Designing a Helical Minibinder for a Cytophagales STAS/SEC14 Protein

A phenylalanine offers its ring from a helix on the surface of this STAS/SEC14 domain-containing protein from Cytophagales. Around it lie a tyrosine, a run of aliphatic side chains and a polar edge. The starting binder, 72 residues long, covers this site with two helices. All structures and outcomes here are computed rather than measured, so every effect on binding is a prediction.

Target sequence: MEVVLTVGQSQTLWDAENKIIKLYFAGDMTDDAYKEFWTKTIDYGEKLQVNRIIIDQRDIGNVSFNARGWVVINAFPRIKRVLPNNIVAGVLGSNKIVQKTGMQYLLKAFKTLTGYKVEIFATQEEAIAFICSSNKPVQVPA

Starting binder: DKEEIKIIIELLKELLGLIPQQLKYLDEIAKRVRKSDGGDEEELEEIKRFKREGKSDYKILKDKLKELEKQQ

In silico complex, binder last:
């Protein structure tokens, strides 16, 4: 995968073979960094019309409740508006109890707002297999 | 879209309900730190900071919820 964005320790990666965008969350994130990471990643996904997402939260640190609320208000509705309507996502979840609660909330919120297919996996390989069997990749003009 | 805003309002109400639960959990952690580690001041101060941040987040989110409810 190619790194296409870095915000703090977090990275957005592009798998050109499978047409998957990966959000790799790592470390503690300030509200501004968390918002920037989501915003710029969605910008990249919109440009490419991405319909395949991996959300990797295994190394995520502290993220505020306010930042999580912002994602529900702003980021998830934007994904629904600007990306294709056949998105499939795989989540690589945190085992830490506090971060697990936040992840489960956002997973529920995403499913409720979009109705898209989202599943949690132990490994990236399992997530890729699920995603690639669930839809066809969008064709990218460039 | 009015239906999407209604869903967001309900999701924010759920998030607001989670914050007091986490504040209570932080209180329980603080009690265990005092008993187990002889009251490690750095850990206890970190918990106080998380509680302040959680209370601040609650207020901010409640105000955002009120703003969204005006759009109904």
């Amino acid at each position: 995968m190619e790194v296409v964005l870095t915000v703090g320790q977090s990275q957005t990666l592009w798998d050109a073979e499978n047409k998957i965008i990966k959000l790799y969350f790592a470390g503690d994130m300030t509200d501004d960094a968390y918002k920037e990471f989501w915003t710029k990643t969605i910008d990249y996904g919109e440009k490419l019309q991405v319909n395949r997402i991996i959300i990797d939260q295994r190394d995520i640190g502290n993220v505020s409740f306010n930042a999580r609320g912002w994602v529900v208000i702003n980021a998830f509705p934007r994904i629904k508006r600007v990306l294709p309507n056949n998105i499939v996502a795989g989540v690589l979840g945190s085992n830490k109890i506090v971060q697990k609660t936040g992840m489960q909330y956002l997973l529920k919120a995403f499913k409720t707002l979009t109705g898209y297919k989202v599943e949690i996996f132990a490994t990236q390989e399992e997530a890729i297999a699920f995603i690639c069997s669930s839809n066809k990749p969008v064709q990218v003009p460039a | 879209d009015k239906e999407e805003i209604k869903i967001i309002i309900e999701l924010l109400k759920e998030l607001l309900g989670l914050i007091p639960q986490q504040l209570k959990y932080l209180d329980e952690i603080a009690k265990r730190v005092r008993k187990s580690d002889g009251g490690d001041e750095e850990e206890l101060e970190e918990i106080k900071r998380f509680k302040r941040e959680g209370k601040s987040d609650y207020k901010i989110l409640k105000d955002k919820l009120k703003e969204l409810e005006k759009q109904q």

Each mutant is made from the current lead, the best design up to that point, and compared with it. Swaps always refer to binder residues.

Mutant 1. Glu4Arg and Ile8Leu in helix 1, with Phe50Ala and Asp57Glu in helix 2, are predicted to be very harmful. In the starting design, Glu4 rests on target Pro77, Ile8 meets target Ile73 and Leu113, and Phe50 grazes target Asn62. Asp57 lies against target Phe65 and Asn66 and hydrogen-bonds to the Phe65 backbone. The mutant has no reliable placement, so the loss cannot be traced to any one swap.

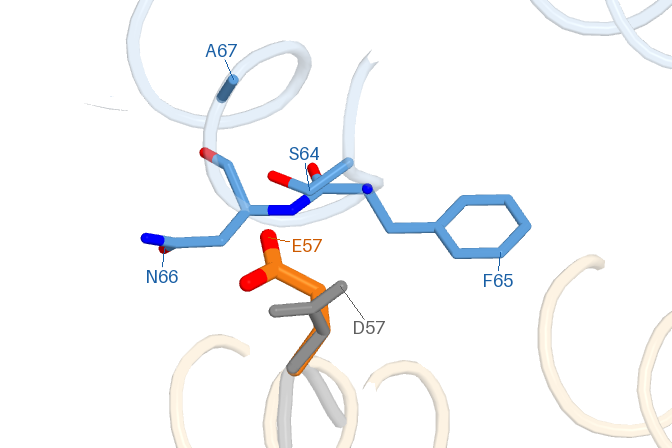
Asp57Glu overlaid on the earlier pose near target Ser64, Phe65 and Asn66, with the old side chain gray, the new one orange and target residues blue. Each close-up shows one of several predicted models, with close polar atoms joined by dashes; the text counts only contacts that most of the models share.

Mutant 2. Leu11Phe in helix 1, with Glu53Met, Ile60Met and Leu61Met in helix 2, underperforms badly in silico. Leu11 sits among target Val72, Ala109 and Leu113, with a backbone hydrogen bond to target Tyr105. Leu61 covers target Phe65 and Asn66, while the other two positions are peripheral. A rigid ring may be too bulky for the space around Leu11, but no trustworthy complex emerges to show it.

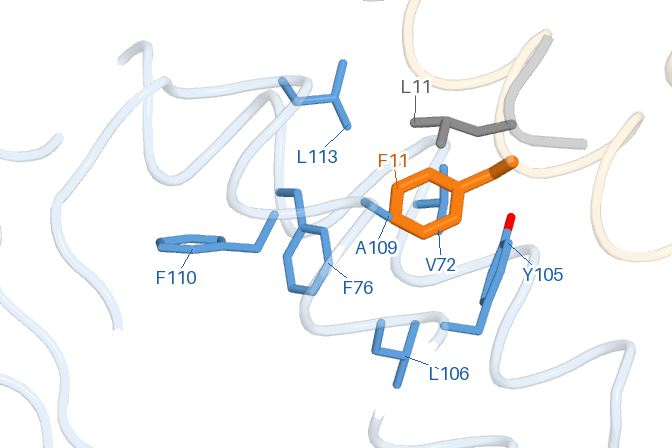
Leu11Phe overlaid on the earlier pose among target Val72, Tyr105, Ala109 and Leu113.

Mutant 3. Gln22Tyr, alone in helix 1, is computed to be strongly unfavorable. The tyrosine touches target Phe65, as the glutamine does, but further along the helix binder Glu14 loses its packing against target Tyr105 and Lys108. In this background, accommodating the ring may shift the helix.

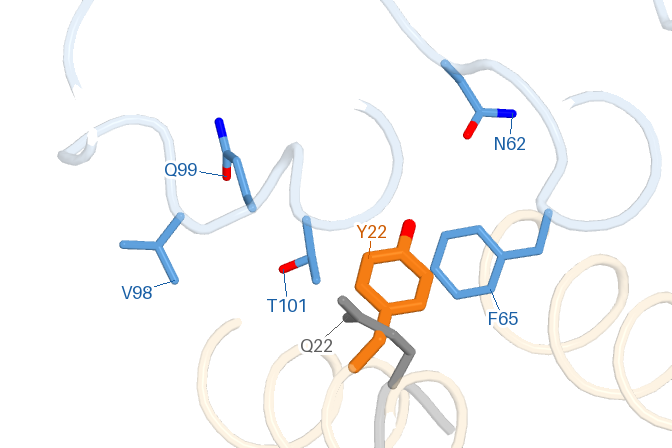
Gln22Tyr near target Phe65, Val98 and Thr101.

Mutant 4. Glu4Gln, near the start of helix 1, is predicted to be very harmful. It removes a negative charge with little change in shape, yet the binder no longer docks convincingly. The glutamate's contact with target Pro77 does not explain so large an effect.

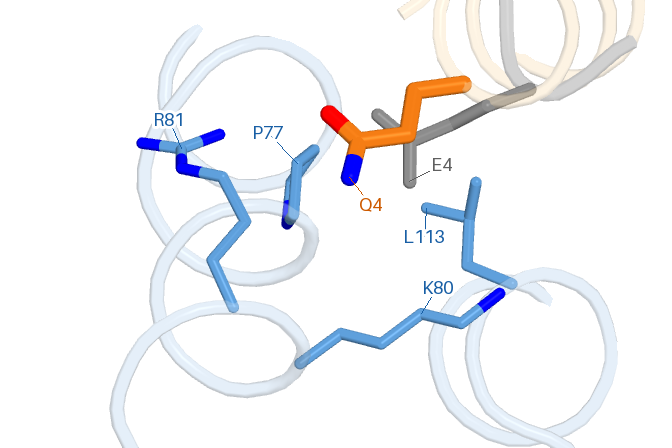
Glu4Gln overlaid on the earlier pose near target Pro77, Lys80 and Arg81.

Mutant 5. Ile7Met, Leu12Ser and Leu15Ile in helix 1, with Leu61Tyr in helix 2, are computed to be highly unfavorable. All are packing positions: on the target, Ile7 meets Thr112 and Leu113, Leu12 meets Ile73, Leu15 meets Phe65 and Tyr105, and Leu61 meets Phe65 and Asn66. Serine gives up nonpolar surface and the other swaps reshape it, which together may explain why no dependable pose is found.

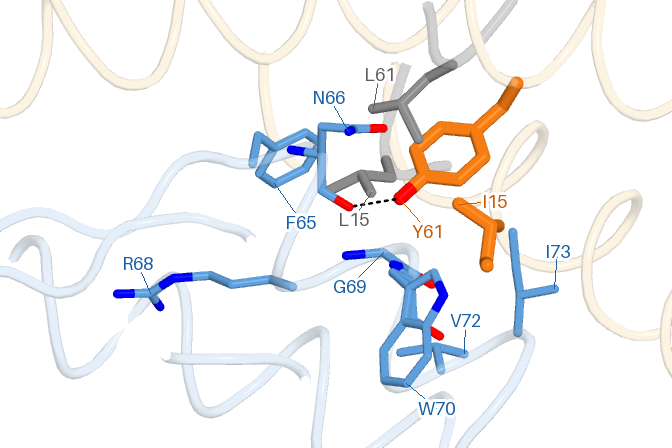
Leu61Tyr and Leu15Ile near target Phe65, Asn66, Gly69 and Ile73.

Mutant 6. Leu68Pro, late in helix 2, underperforms by a wide margin in silico. The leucine leans on target Ile73, whereas the mutant's position on the target is uncertain. Proline lacks the backbone NH that a helix needs, so it may distort the helix as well as removing that contact.

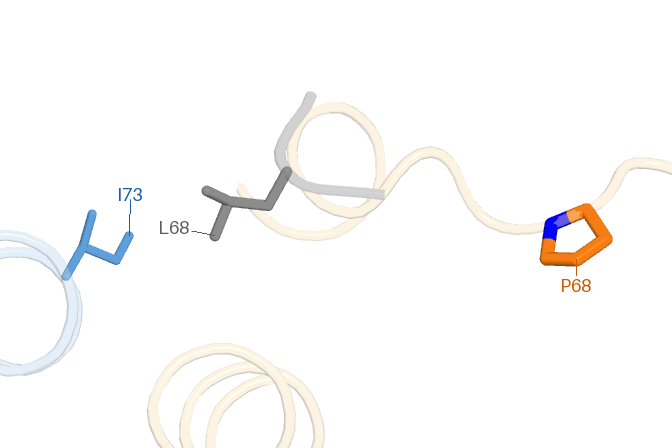
Leu68Pro overlaid on the earlier pose beside target Ile73.

Mutant 7. Ile7Met and Leu11Pro, a turn apart in helix 1, are predicted to be very harmful. Both new residues touch target Leu113, but position 7 loses target Thr112, and position 11 loses target Val72, Ala109 and the hydrogen bond to Tyr105. Binder Ile8 and Glu14 also shed contacts. A mid-helix proline is the likelier cause, though it is not tested alone.

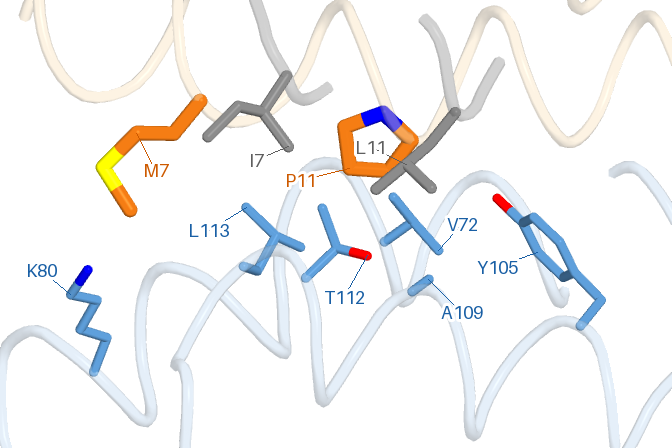
Leu11Pro and Ile7Met near target Val72, Tyr105, Ala109, Thr112 and Leu113.

Mutant 8. Leu12Glu, Leu15Met and Ile19Pro in helix 1, with Asp57Met in helix 2, are computed to be strongly unfavorable. The swaps put a charge where Leu12 meets target Ile73, a proline where Ile19 meets target Phe65, and a side chain unable to replace Asp57's hydrogen bond. Any of these could matter, and the modeled complex is too uncertain to separate them.

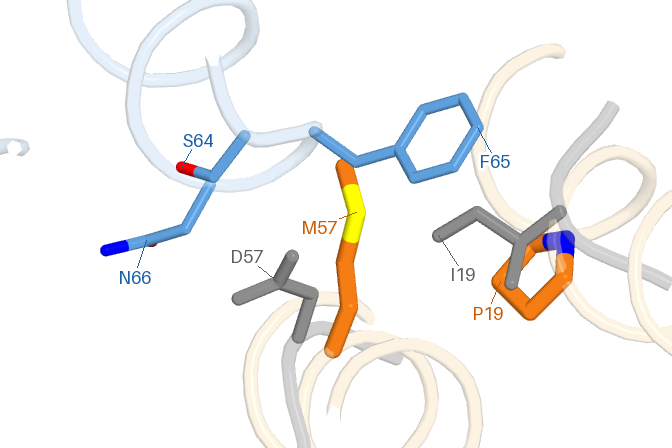
Asp57Met and Ile19Pro overlaid on the earlier pose near target Ser64, Phe65 and Asn66.

Mutant 9. Phe50Leu, in helix 2, outperforms the starting design in silico and becomes the current lead. Both side chains only brush target Asn62, but binder Glu53 now forms a hydrogen bond to that asparagine. The smaller leucine may give its neighbor room to approach this polar loop.

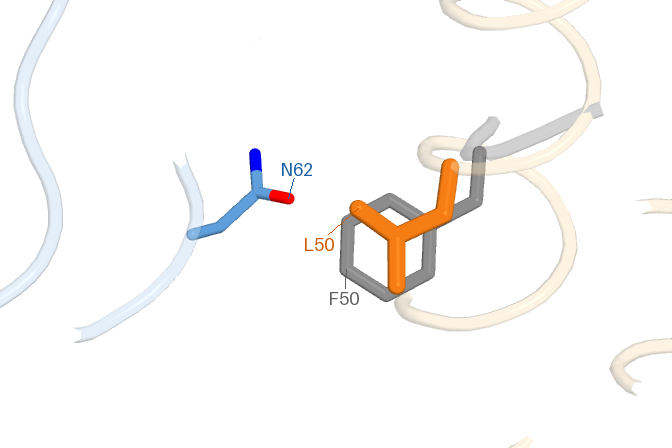
Phe50Leu beside target Asn62.

Mutant 10. Arg49Lys, Leu50Gly, Leu61His and Lys64Ile, all in helix 2, are predicted to be very harmful. In the current lead, Arg49 and Leu50 skim target Asn62, Leu61 covers target Phe65 and Asn66, and Lys64 lies against target Ile73. No credible binding mode remains. Glycine may loosen the helix, and histidine is a more polar partner than leucine for the target's ring.

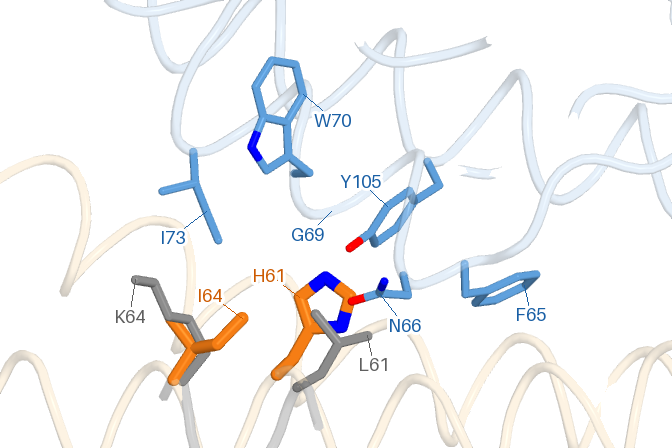
Leu61His and Lys64Ile near target Phe65, Asn66 and Ile73.

Mutant 11. Gln22Tyr in helix 1 and Glu53Lys in helix 2 are together computed to be favorable, and both enter the current lead. Position 22 keeps target Phe65 and exchanges its contact and hydrogen bond with target Thr101 for packing against Val98. Position 53 trades its hydrogen bond to target Asn62 for a salt bridge with target Asp31. Given mutant 3, the new charge pair is a tempting explanation, but Leu50 is also present now and the lysine is never tested alone.

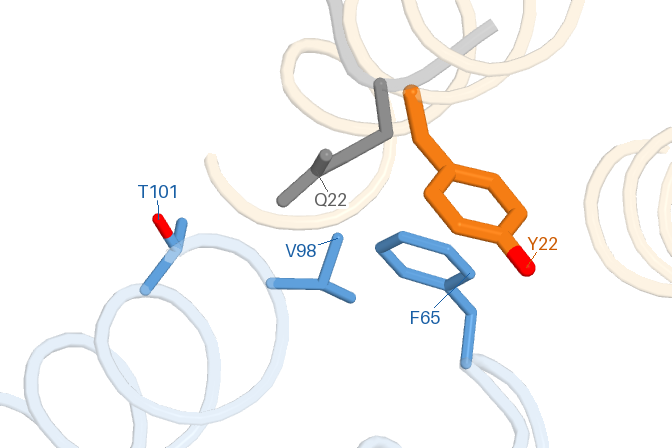
Gln22Tyr near target Phe65, Val98 and Thr101.

Mutant 12. With Leu12Ile and Glu14His in helix 1, the binder underperforms severely in silico. Leu12 touches target Ile73, while Glu14 lies along target Tyr105 and forms a salt bridge with target Lys108. The mutant cannot be placed with confidence. Histidine cannot supply the negative charge, and isoleucine's branching near the backbone may also spoil the fit.

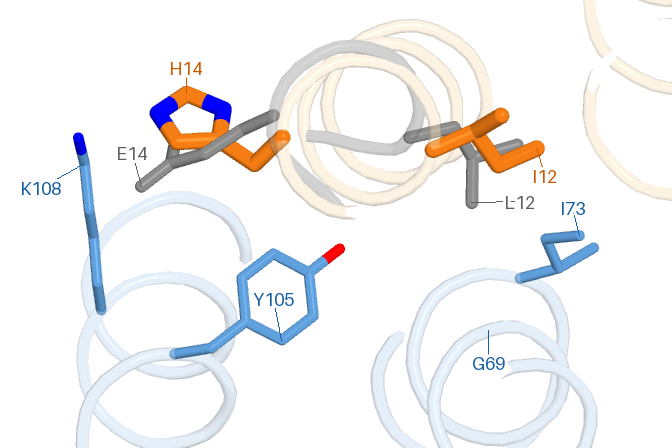
Glu14His and Leu12Ile overlaid on the earlier pose near target Ile73, Tyr105 and Lys108.

Mutant 13. Ile7Gln and Leu18Gln in helix 1, with Tyr58Gly and Ile60Val in helix 2, are predicted to be harmless but bring no clear gain, so they are not kept. Gln7 gives up target Leu113 but hydrogen-bonds to the backbone of target Thr112. Gln18 only grazes target Thr101 and Tyr105, where leucine sits snugly, and positions 58 and 60 have little or no contact either way. New contacts, including a hydrogen bond from binder Asp57 to the target Asn66 backbone, may offset the lost packing.

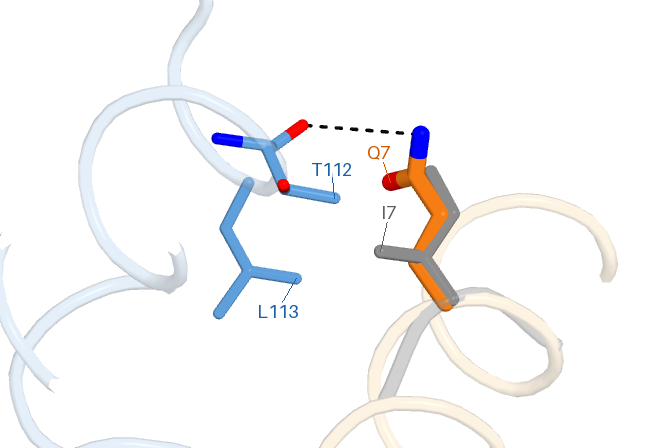
Ile7Gln beside target Thr112 and Leu113.

Mutant 14. Glu4Met and Ile5Val in helix 1, with Glu46Tyr and Gly54Ser in helix 2, are predicted to be helpful, and all join the current lead. Met4 keeps target Pro77 and extends its flexible, nonpolar chain to target Lys80. Tyr46 hydrogen-bonds to target Asp28, whereas the glutamate only skims Asn62. Ser54 comes lightly against target Phe65, and position 5 stays off the interface. Binder Lys53 also gains contact with target Ser64, and Asp57 bonds to the target Asn66 backbone. The credit belongs to the group.

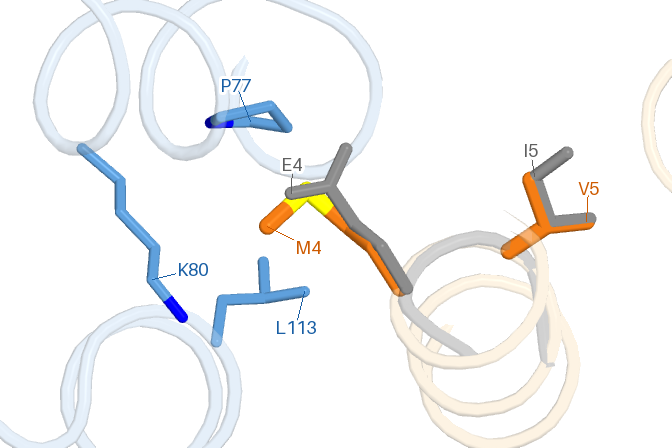
Glu4Met and Ile5Val near target Pro77, Lys80 and Leu113.

Mutant 15. Leu11Gln, Glu14Gln and Leu15Ala in helix 1, with Lys53Gln in helix 2, are computed to be highly unfavorable. Gln11 loses target Leu113, and Ala15 keeps target Tyr105 but no longer reaches Phe65 or Arg68. The salt bridges to target Lys108 and Asp31 give way to hydrogen bonds with Lys108 and Asn62. Scattered gains elsewhere apparently cannot make up for a thinner nonpolar core and the missing charge pairs.

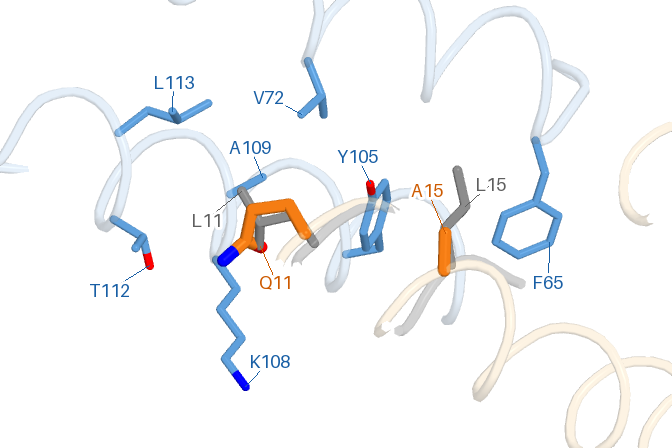
Leu11Gln and Leu15Ala near target Phe65, Val72, Tyr105 and Leu113.

Mutant 16. Tyr22Arg in helix 1 and Asp57Glu in helix 2 underperform in silico. Arg22 retains target Phe65 but loses Val98. The longer Glu57 keeps the aspartate's backbone hydrogen bonds and adds a bond to target Ser64. However, binder Tyr25 leaves target Val98, Tyr46 loses its bond to Asp28, and Lys53 loses its salt bridge to Asp31. The local gain seems to be outweighed by these wider losses.

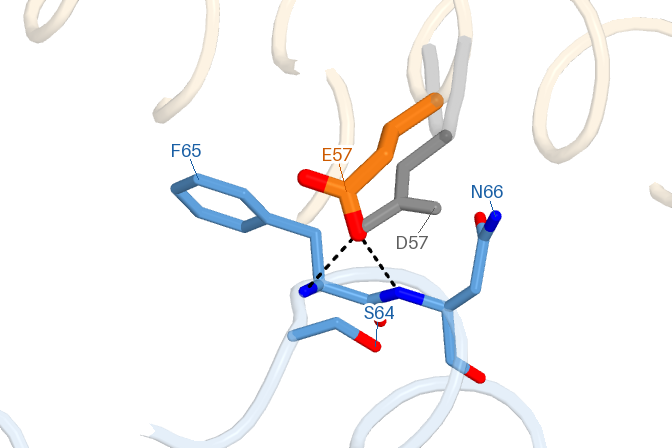
Asp57Glu beside target Ser64, Phe65 and Asn66.

Mutant 17. Leu15Phe, in the middle of helix 1, is predicted to be harmful. The ring keeps leucine's contacts with target Phe65, Arg68 and Tyr105 and adds Gly69. The contacts alone do not explain the decline, though a larger side chain may crowd a space that leucine already fills.

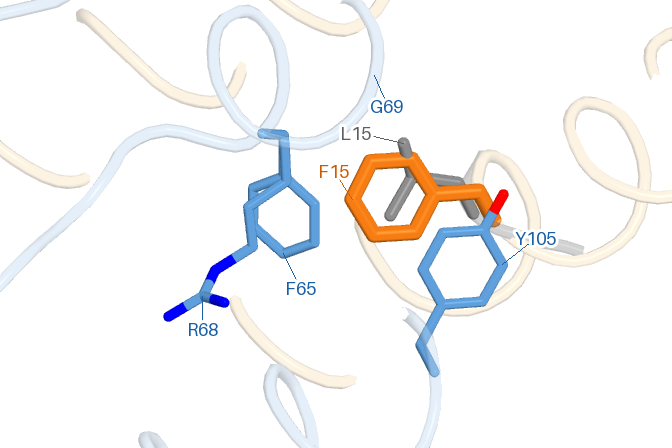
Leu15Phe among target Phe65, Arg68, Gly69 and Tyr105.

The best design overall is mutant 14, which carries Glu4Met, Ile5Val, Gln22Tyr, Glu46Tyr, Phe50Leu, Glu53Lys and Gly54Ser. It far outperforms the starting design in silico, and its interface is modeled with confidence.

Final binder: DKEMVKIIIELLKELLGLIPQYLKYLDEIAKRVRKSDGGDEEELEYIKRLKRKSKSDYKILKDKLKELEKQQ

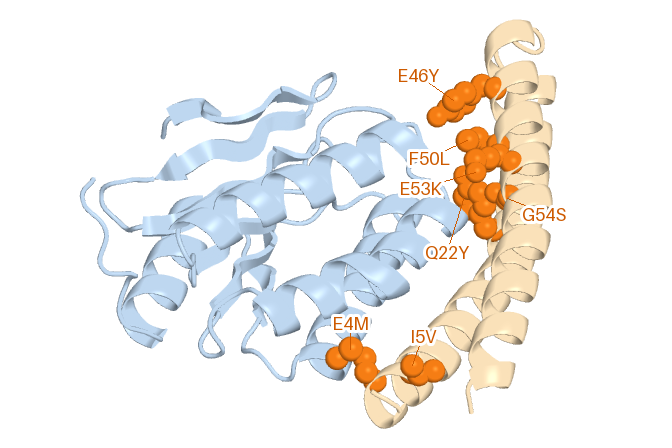
The final complex, with the target pale blue, the binder pale orange and side chains that differ from the start shown as orange spheres.

For this target, the predictions favor an aliphatic core of moderate size. Binder Ile8, Leu11 and Leu12 cover the patch formed by target Val72, Ile73, Ala109 and Leu113, while Leu15, Ile19 and Leu61 surround target Phe65. Every mutant that alters one of these positions fares worse, although only Leu15 is changed on its own. Positions 7 and 18 appear more forgiving and accept glutamine in the one combination tried.

Around that core, the predictions favor complementary polar groups: an acid at binder position 14 for target Lys108, a lysine at 53 for Asp31, a hydrogen-bond donor at 46 for Asp28, and an aspartate at 57 for the backbone of Phe65 and Asn66. Leucine is preferred to phenylalanine at 50. Methionine at 4 and tyrosine at 22 fit the best design, but each is supported only alongside other swaps. The changes to avoid are prolines within the helices, larger rings or polar groups in the core, and swaps that gain one contact at the expense of the salt bridges.